# RaiA antibody: heavy and light chain design log

Two neighbouring phenylalanines stand out on this site: a greasy, aromatic patch on a surface otherwise crowded with arginines and lysines. They belong to RaiA, the ribosome-associated translation inhibitor from Pseudomonadota, and the binder is an antibody Fv. Both the interfaces and their effects on binding were predicted by computer models, and nothing here was measured. Numbering runs sequentially along each chain.

Target, RaiA: METPLQISFRNMDPSEAVEANVREKASKLERFFDRITSCRVVIEAPHRHHHKGKLYNVRIDLTVPGKELVVTHSGPGNHAHEDVYVAIRDAFGAAARQLEDHARKIREA

Starting antibody, heavy then light: VH: QVQLVESGGGVVQPGRSLRLSCAASGFTFSDYGMHWVRQAPGKGLEWVAIIRYNGSGKYYADSVKGRFTISRDNSKNTLHLQMNSLRAEDTAIYYCARVNGSGDGRGYDDGMDVWGQGTTVTVSS VL: QSVLTQPPSVSEAPRQRVTISCSGSSSNIGLFNVNWYQQFPGKAPKLLIYYNNERPSGVSDRFSGSKSGTSASLAISGLQSEDEAYYYCAALDLDLAEEVFGGGTKLTVL

The two are predicted to dock like this:
Amino acid sequence: METPLQISFRNMDPSEAVEANVREKASKLERFFDRITSCRVVIEAPHRHHHKGKLYNVRIDLTVPGKELVVTHSGPGNHAHEDVYVAIRDAFGAAARQLEDHARKIREA
Amino acid sequence: QVQLVESGGGVVQPGRSLRLSCAASGFTFSDYGMHWVRQAPGKGLEWVAIIRYNGSGKYYADSVKGRFTISRDNSKNTLHLQMNSLRAEDTAIYYCARVNGSGDGRGYDDGMDVWGQGTTVTVSS
Amino acid sequence: QSVLTQPPSVSEAPRQRVTISCSGSSSNIGLFNVNWYQQFPGKAPKLLIYYNNERPSGVSDRFSGSKSGTSASLAISGLQSEDEAYYYCAALDLDLAEEVFGGGTKLTVL
């Protein structure tokens, strides 16, 4: 990915597999939207043991000319590997929708 | 007057290489992203590759990744496709096509508004 | 095996209306704009509809597009013999990171 990408992990150990997945998703997103100037991704595991199931939270902060887009998404909490990758996929899908809406708004202006 | 003209097609054996060119005229070439799209005989359209307006981003279909390289020379208004390790399934008409729309903030999802007439690549023994 | 599914052929009488469907998924049509291309035999494709329902300059208002959920539709009214062609839908696909096309629909004007 040519655009600066920062990946952070909260309440979990860093994972090379998860980081590689995030880098792949961000690279695919950059392919469709050529004006992304920065991308920050924060992946957070559920805190402590009091949750009903394990829900990962994925936050994506995107900077485009004139705007910062923020996406937050929690994945289903059934399976640690599957849940975190589902959460990442869904967060990047939401990011793609926000970028498309932004591009459409500029076009209509 | 806006025009794209492909060249460099031919008949080659499997495993060989071929380089396609696309000459652009009638518009500011360096403002537009460019695609290669192919069509096998009697089949539908298949996207091959895209290159950004300034050459910084290059992206490929999985079927050609690692074998094909897209490039551009904005000073000569030309787009290229280097095709290595050719296979029989690469047999197709290859079109170059212009990204619909130029400028900032656009997503690359408004299609391809100018197409060349294509150049034929046949890979056979 | 096309990622987007179109009927292989449709036909209708002159001056009538025909609709060509395009079915996709949440990773393509559900996220991105649908574009339509017209291709005559032996010719290059031509952009017919972009951004779901926008017409390029020079395309007749007899052509219209629509999108709902993960499906799209091309409508052609006042059918003419010169509308006989192949029609392809296309969109980006996030999961594949590719442009994806339908298999194409052959329109025959009876």

The phenylalanines are target F32 and F33. In the starting model, light F32 packed against both, while light L92 and L94 covered target F32. Heavy W47 and Y59 lay against target R31, and heavy R52 hydrogen-bonded to the backbone of target E30 and D34. Light Y51 and heavy D110 engaged the basic end of the site, at target R104 and R107. Target E100 was an acidic exception among these arginines. This antibody was the first incumbent.

1. This design carried the mutations heavy Y59H, heavy Y108D and light F32M. The binder with all three was predicted to underperform the incumbent, which stayed in place. Heavy Y59 had packed on target R31, heavy Y108 had hydrogen-bonded to target D34, and light F32 had covered the target phenylalanines. The new contacts could not be modelled reliably. One likely problem is that Y108D set an acid near target D34, although the three effects cannot be separated.

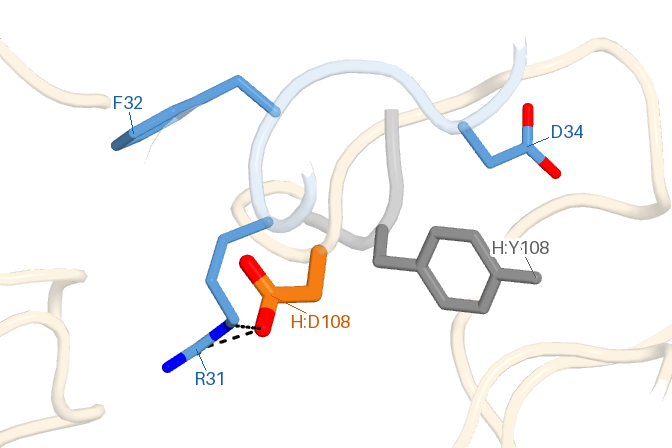
Heavy Y108D near target R31, F32 and D34, with the old side chain in gray, the new one in orange and the target's residues in blue. Dashes in these pictures mark polar contacts in a single prediction; the text follows the consensus of the predictions, so the two can differ.

2. The next design combined heavy D110A with light Y50D, L92Y and D95E. With the incumbent as the baseline, the set was predicted to lower affinity for the target, so it was dropped. Heavy D110 had formed a salt bridge with target R107, which alanine cannot do; that may be part of the cost. Light L92 had packed on target F32, the backbone of light D95 had hydrogen-bonded to target K28, and light Y50 had made no steady contact. The model of the new interface was too uncertain to apportion blame.

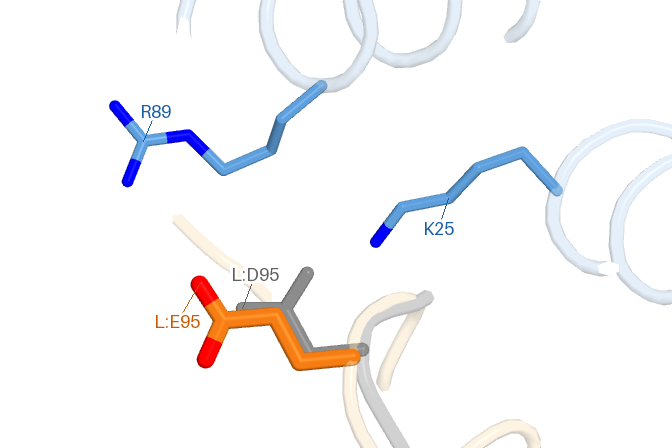
Light D95E, laid onto the earlier design's pose, with target K25 and R89.

3. Light L31I was made alone. The L31I change was predicted to help binding, and it was carried forward. Light L31 had packed on target R97; I31 packed on both A96 and R97. Isoleucine is as greasy as leucine but branches nearer the backbone, which may suit this shallow helical surface better. With no other mutation present, the predicted gain belongs to this one.

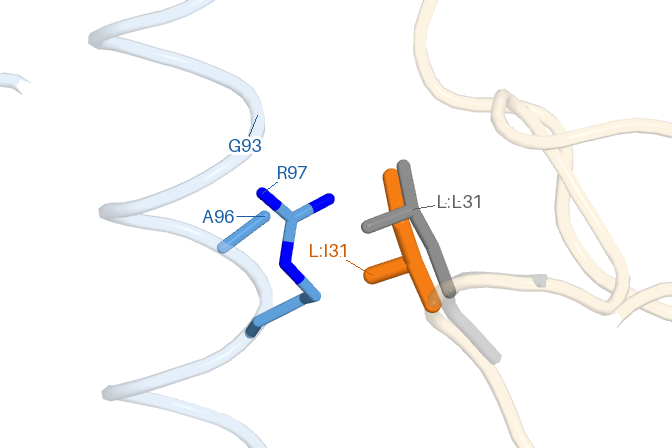
Light L31I beside target G93, A96 and R97.

4. Heavy Y59F was joined by light F32L, D93H and D95S. Following these mutations, the target was predicted to be bound far worse than by the incumbent, which was kept. Heavy Y59 had packed on target R31, light F32 on target F32 and F33, and the backbone of light D95 had bonded to target K28; light D93 had only marginal contact. No reliable pose emerged for the variant. Losing the aromatic ring of light F32 opposite two phenylalanines is a plausible contributor, but the mutations came together.

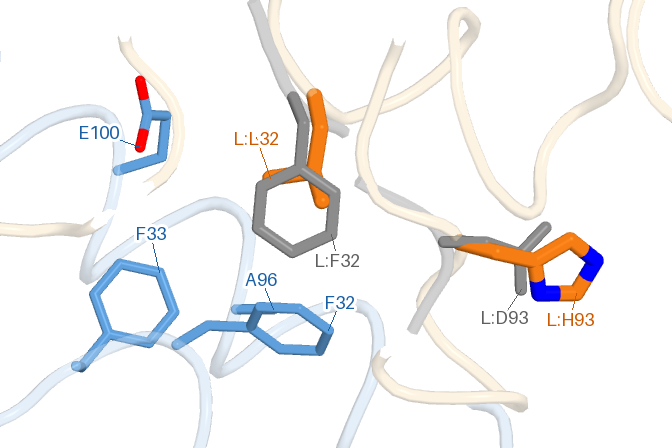
Light F32L and D93H, laid onto the earlier design's pose, near target F32, F33, A96 and E100.

5. Here heavy S102P and D109Y were combined with light N33S and N53D. The binder with these four was predicted to outbind the incumbent, and all four were carried forward. Heavy D109 had sat near target E100, acid against acid; Y109 instead packed on target F33, E100 and A103. Light N33 had hydrogen-bonded to target R104, whereas S33 bonded to E100 through both backbone and side chain. Heavy 102 and light 53 made no steady contact before or after. Relief of the acidic clash may have helped, though no single mutation can claim the gain.

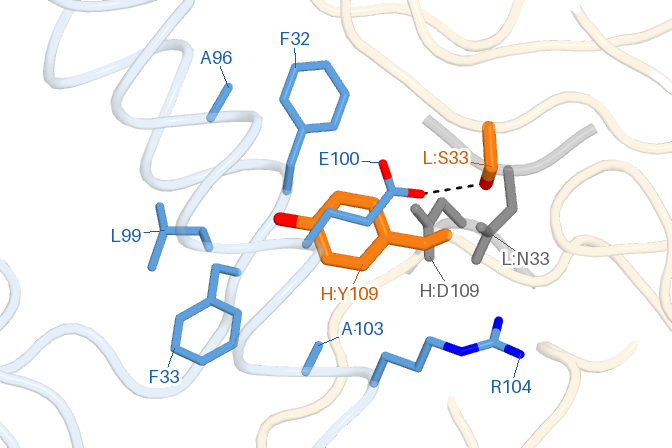
Heavy D109Y and light N33S among target F32, F33, A96, L99, E100, A103 and R104.

6. Light L92W was tested alone. With the incumbent as the baseline, it was predicted to lower affinity for the target by a large margin, and it was rejected. Both leucine and tryptophan packed on target F32, so the listed contact does not explain the drop. Tryptophan's much greater bulk may have strained its surroundings.

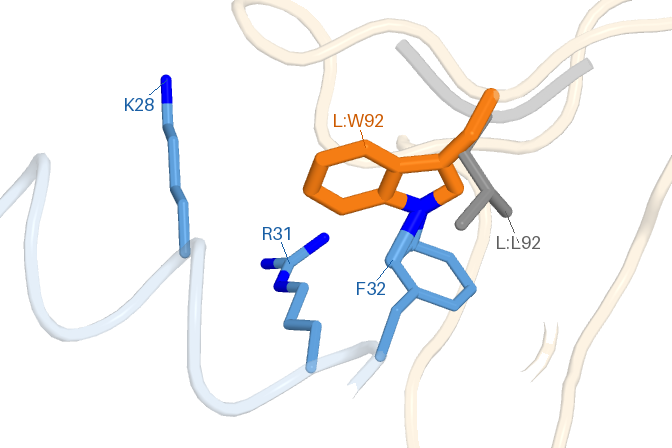
Light L92W near target K28, R31 and F32.

7. Heavy Y59K was paired with light S33D. The double change was predicted to hurt binding badly, and the incumbent stayed. Heavy K59 still packed on target R31, as Y59 had. Light S33 had hydrogen-bonded to target E100; D33 gained a salt bridge with R104 but placed its negative charge close to E100. That repulsion, along with a lysine set against an arginine, fits the result, but the two mutations were not tested apart.

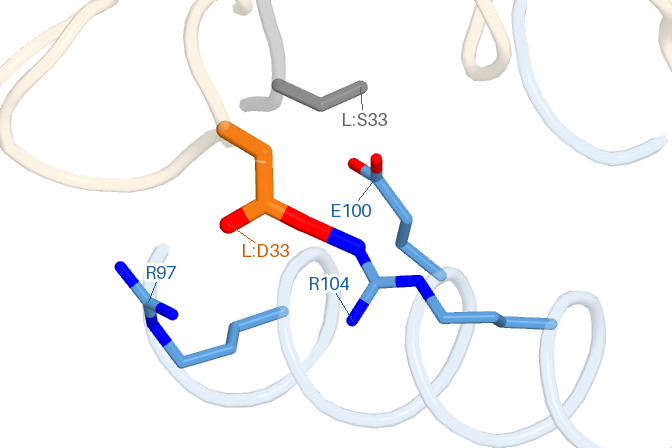
Light S33D beside target R97, E100 and R104.

8. This design brought together heavy Y109I, light D93Y and light A97R. Following these mutations, the target was predicted to be bound far worse than by the incumbent, which was retained. Heavy Y109 had packed on target F33, E100 and A103. Light A97 had packed on K28 and R31 and made a backbone hydrogen bond to R31, while light D93 had contributed little. The variant's pose was unreliable, but an arginine at light 97 would probably be repelled by those two basic residues.

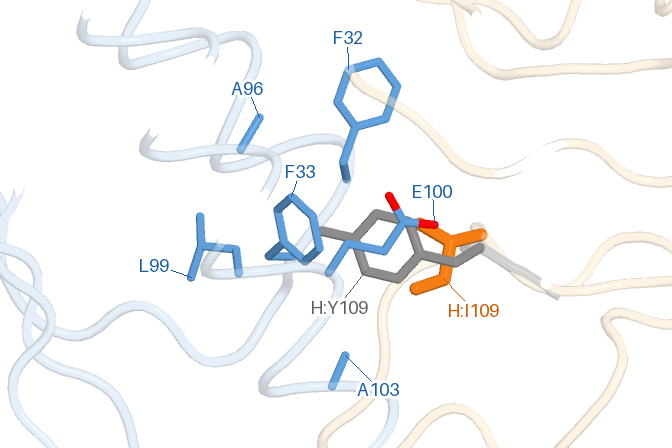
Heavy Y109I near target F32, F33, A96, L99, E100 and A103.

9. Heavy Y109D was combined with light L92N and E98M. The binder with this trio was predicted to roughly match the incumbent, so nothing was carried forward. Heavy D109 lost the tyrosine's packing and returned a negative charge to the neighbourhood of target E100. Light N92 still packed on target F32, and light 98 remained marginal. The contacts do not explain why the losses went unpunished; a compensating effect within the trio is possible.

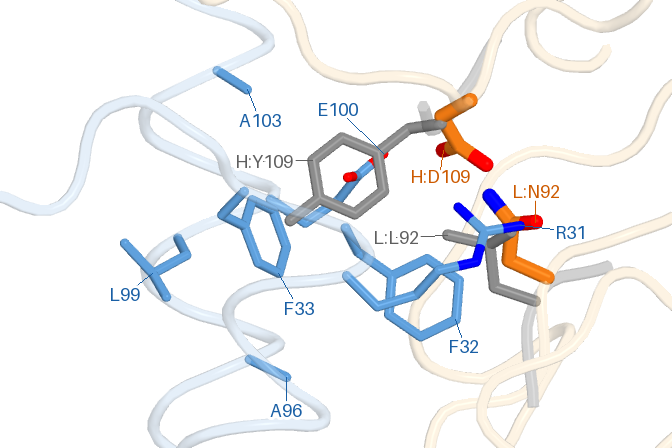
Heavy Y109D and light L92N near target R31, F32, F33, A96, L99, E100 and A103.

10. Light L92K came together with light E99D. With the incumbent as the baseline, the pair was predicted to raise affinity for the target, and both mutations were carried forward. Light K92 kept the packing on target F32. Light E99 had made no steady contact, whereas D99 formed a salt bridge with target R31. That pairing of opposite charges may account for some of the gain, even though heavy D110 lost its salt bridge with R107.

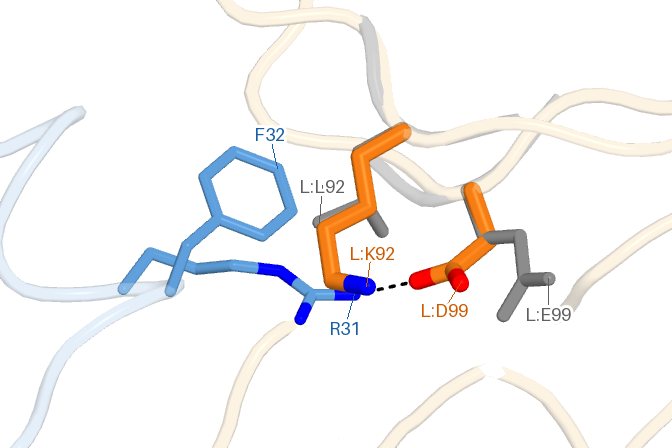
Light L92K and E99D beside target R31 and F32.

11. Heavy Y53S was combined with light Y51K and L94K. The triple change was predicted to hurt binding severely, and the incumbent was kept. Light Y51 had packed on target R104 and bonded to it through its backbone; K51 held no steady contact. Light L94 had packed on L29 and F32, but K94 packed on G93 instead. Heavy 53 touched nothing steadily either way. Swapping a tyrosine for a lysine beside an arginine probably added repulsion, though the shares remain unknown.

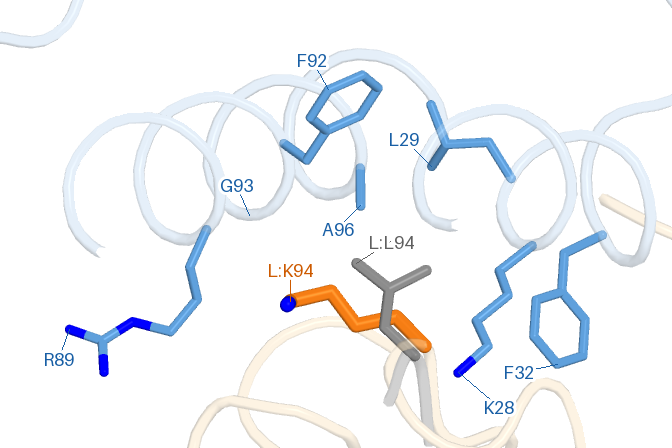
Light L94K near target K28, L29, F32, R89, F92, G93 and A96.

12. Heavy G101I was made alone. Following it, the target was predicted to be bound about as well as by the incumbent, which stayed. Glycine had made no steady contact; isoleucine packed on target R107. A greasy side chain offers a charged arginine no polar partner, which may be why the extra contact brought no predicted gain.

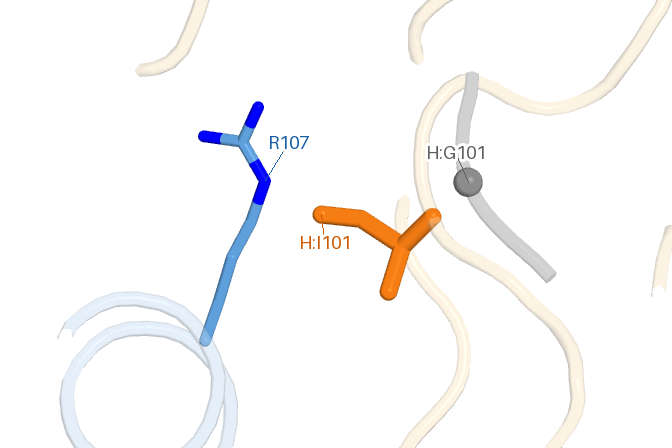
Heavy G101I beside target R107.

13. Light D53E was also a single mutation. The binder with E53 was predicted to match the incumbent, and D53 was retained. Aspartate had made no steady contact, while the longer glutamate formed a salt bridge with target R104. Light Y51 already engaged that arginine, so another partner may have added little.

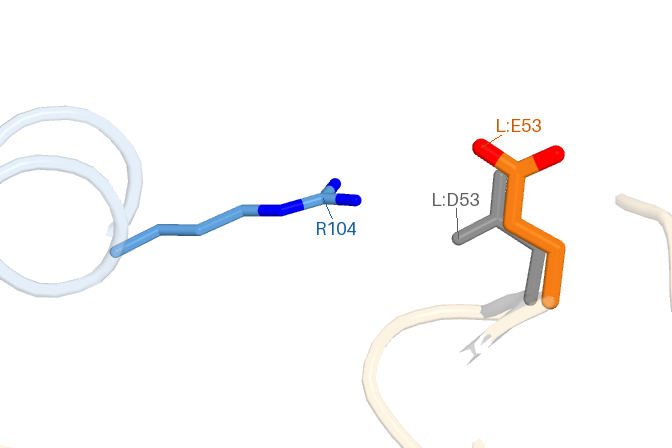
Light D53E beside target R104.

14. Three heavy mutations were made together: G101Q, R106S and D110N. With the incumbent as the baseline, they were predicted to raise affinity for the target, and all three were carried forward. Q101 packed on target R107, where glycine had made no steady contact. R106 had packed on I106; S106 packed on A103. Position 110 had no steady contact before or after. Removing a positive charge from this arginine-rich end may have helped, but the individual contributions are unresolved.

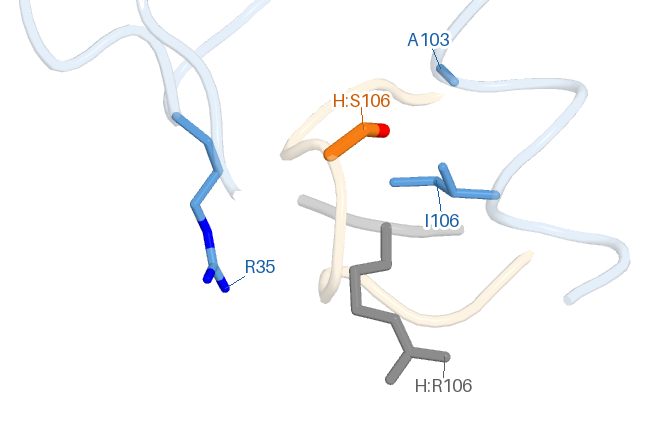
Heavy R106S near target R35, A103 and I106.

The last design was the overall best, predicted to bind far better than the starting antibody.

Final antibody, heavy then light: VH: QVQLVESGGGVVQPGRSLRLSCAASGFTFSDYGMHWVRQAPGKGLEWVAIIRYNGSGKYYADSVKGRFTISRDNSKNTLHLQMNSLRAEDTAIYYCARVNQPGDGSGYYNGMDVWGQGTTVTVSS VL: QSVLTQPPSVSEAPRQRVTISCSGSSSNIGIFSVNWYQQFPGKAPKLLIYYNDERPSGVSDRFSGSKSGTSASLAISGLQSEDEAYYYCAAKDLDLAEDVFGGGTKLTVL

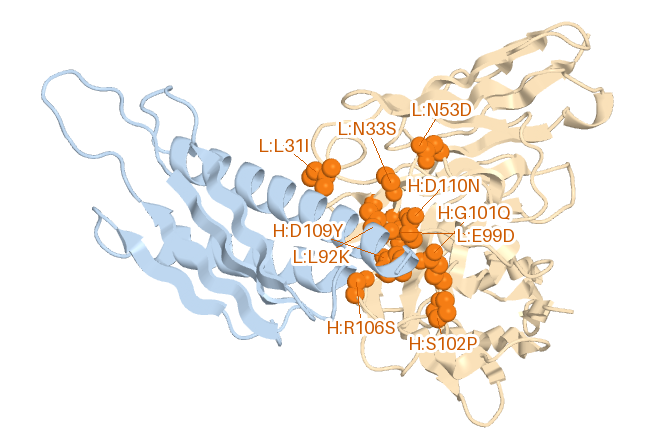
The whole final complex, with the target in pale blue, the binder in pale orange and the side chains that differ from the start as orange spheres.

What this target wants, as far as the predictions go, is an aromatic and greasy centre with acids around it. At the centre, they favor keeping light F32 against target F32 and F33: methionine and leucine there appeared only in losing combinations. Light 31 favors isoleucine, the clearest lesson because it was tested alone. Light 92 accepts lysine, while tryptophan should be avoided. Light L94 and Y51 are best left alone, since lysines at both came with a large predicted loss.

Around that centre, acids suit the basic residues: in the final model light D99 pairs with target R31, D95 with K25, and E54 with R104 and R107. Light 53 can be aspartate or glutamate. Near target E100 the preference reverses: light S33 looks suitable and an acid there looks risky. Light 97 probably needs to stay small and uncharged.

On the heavy chain, Y59 is the cautious choice, as histidine, phenylalanine and lysine all sat in losing sets. Y108 packs across target F32, F33, E100 and A103 in the final model. Position 109 is unsettled, because tyrosine arrived with a gain yet aspartate later matched it in company. Glutamine at 101 and serine at 106 are favored only as part of their group.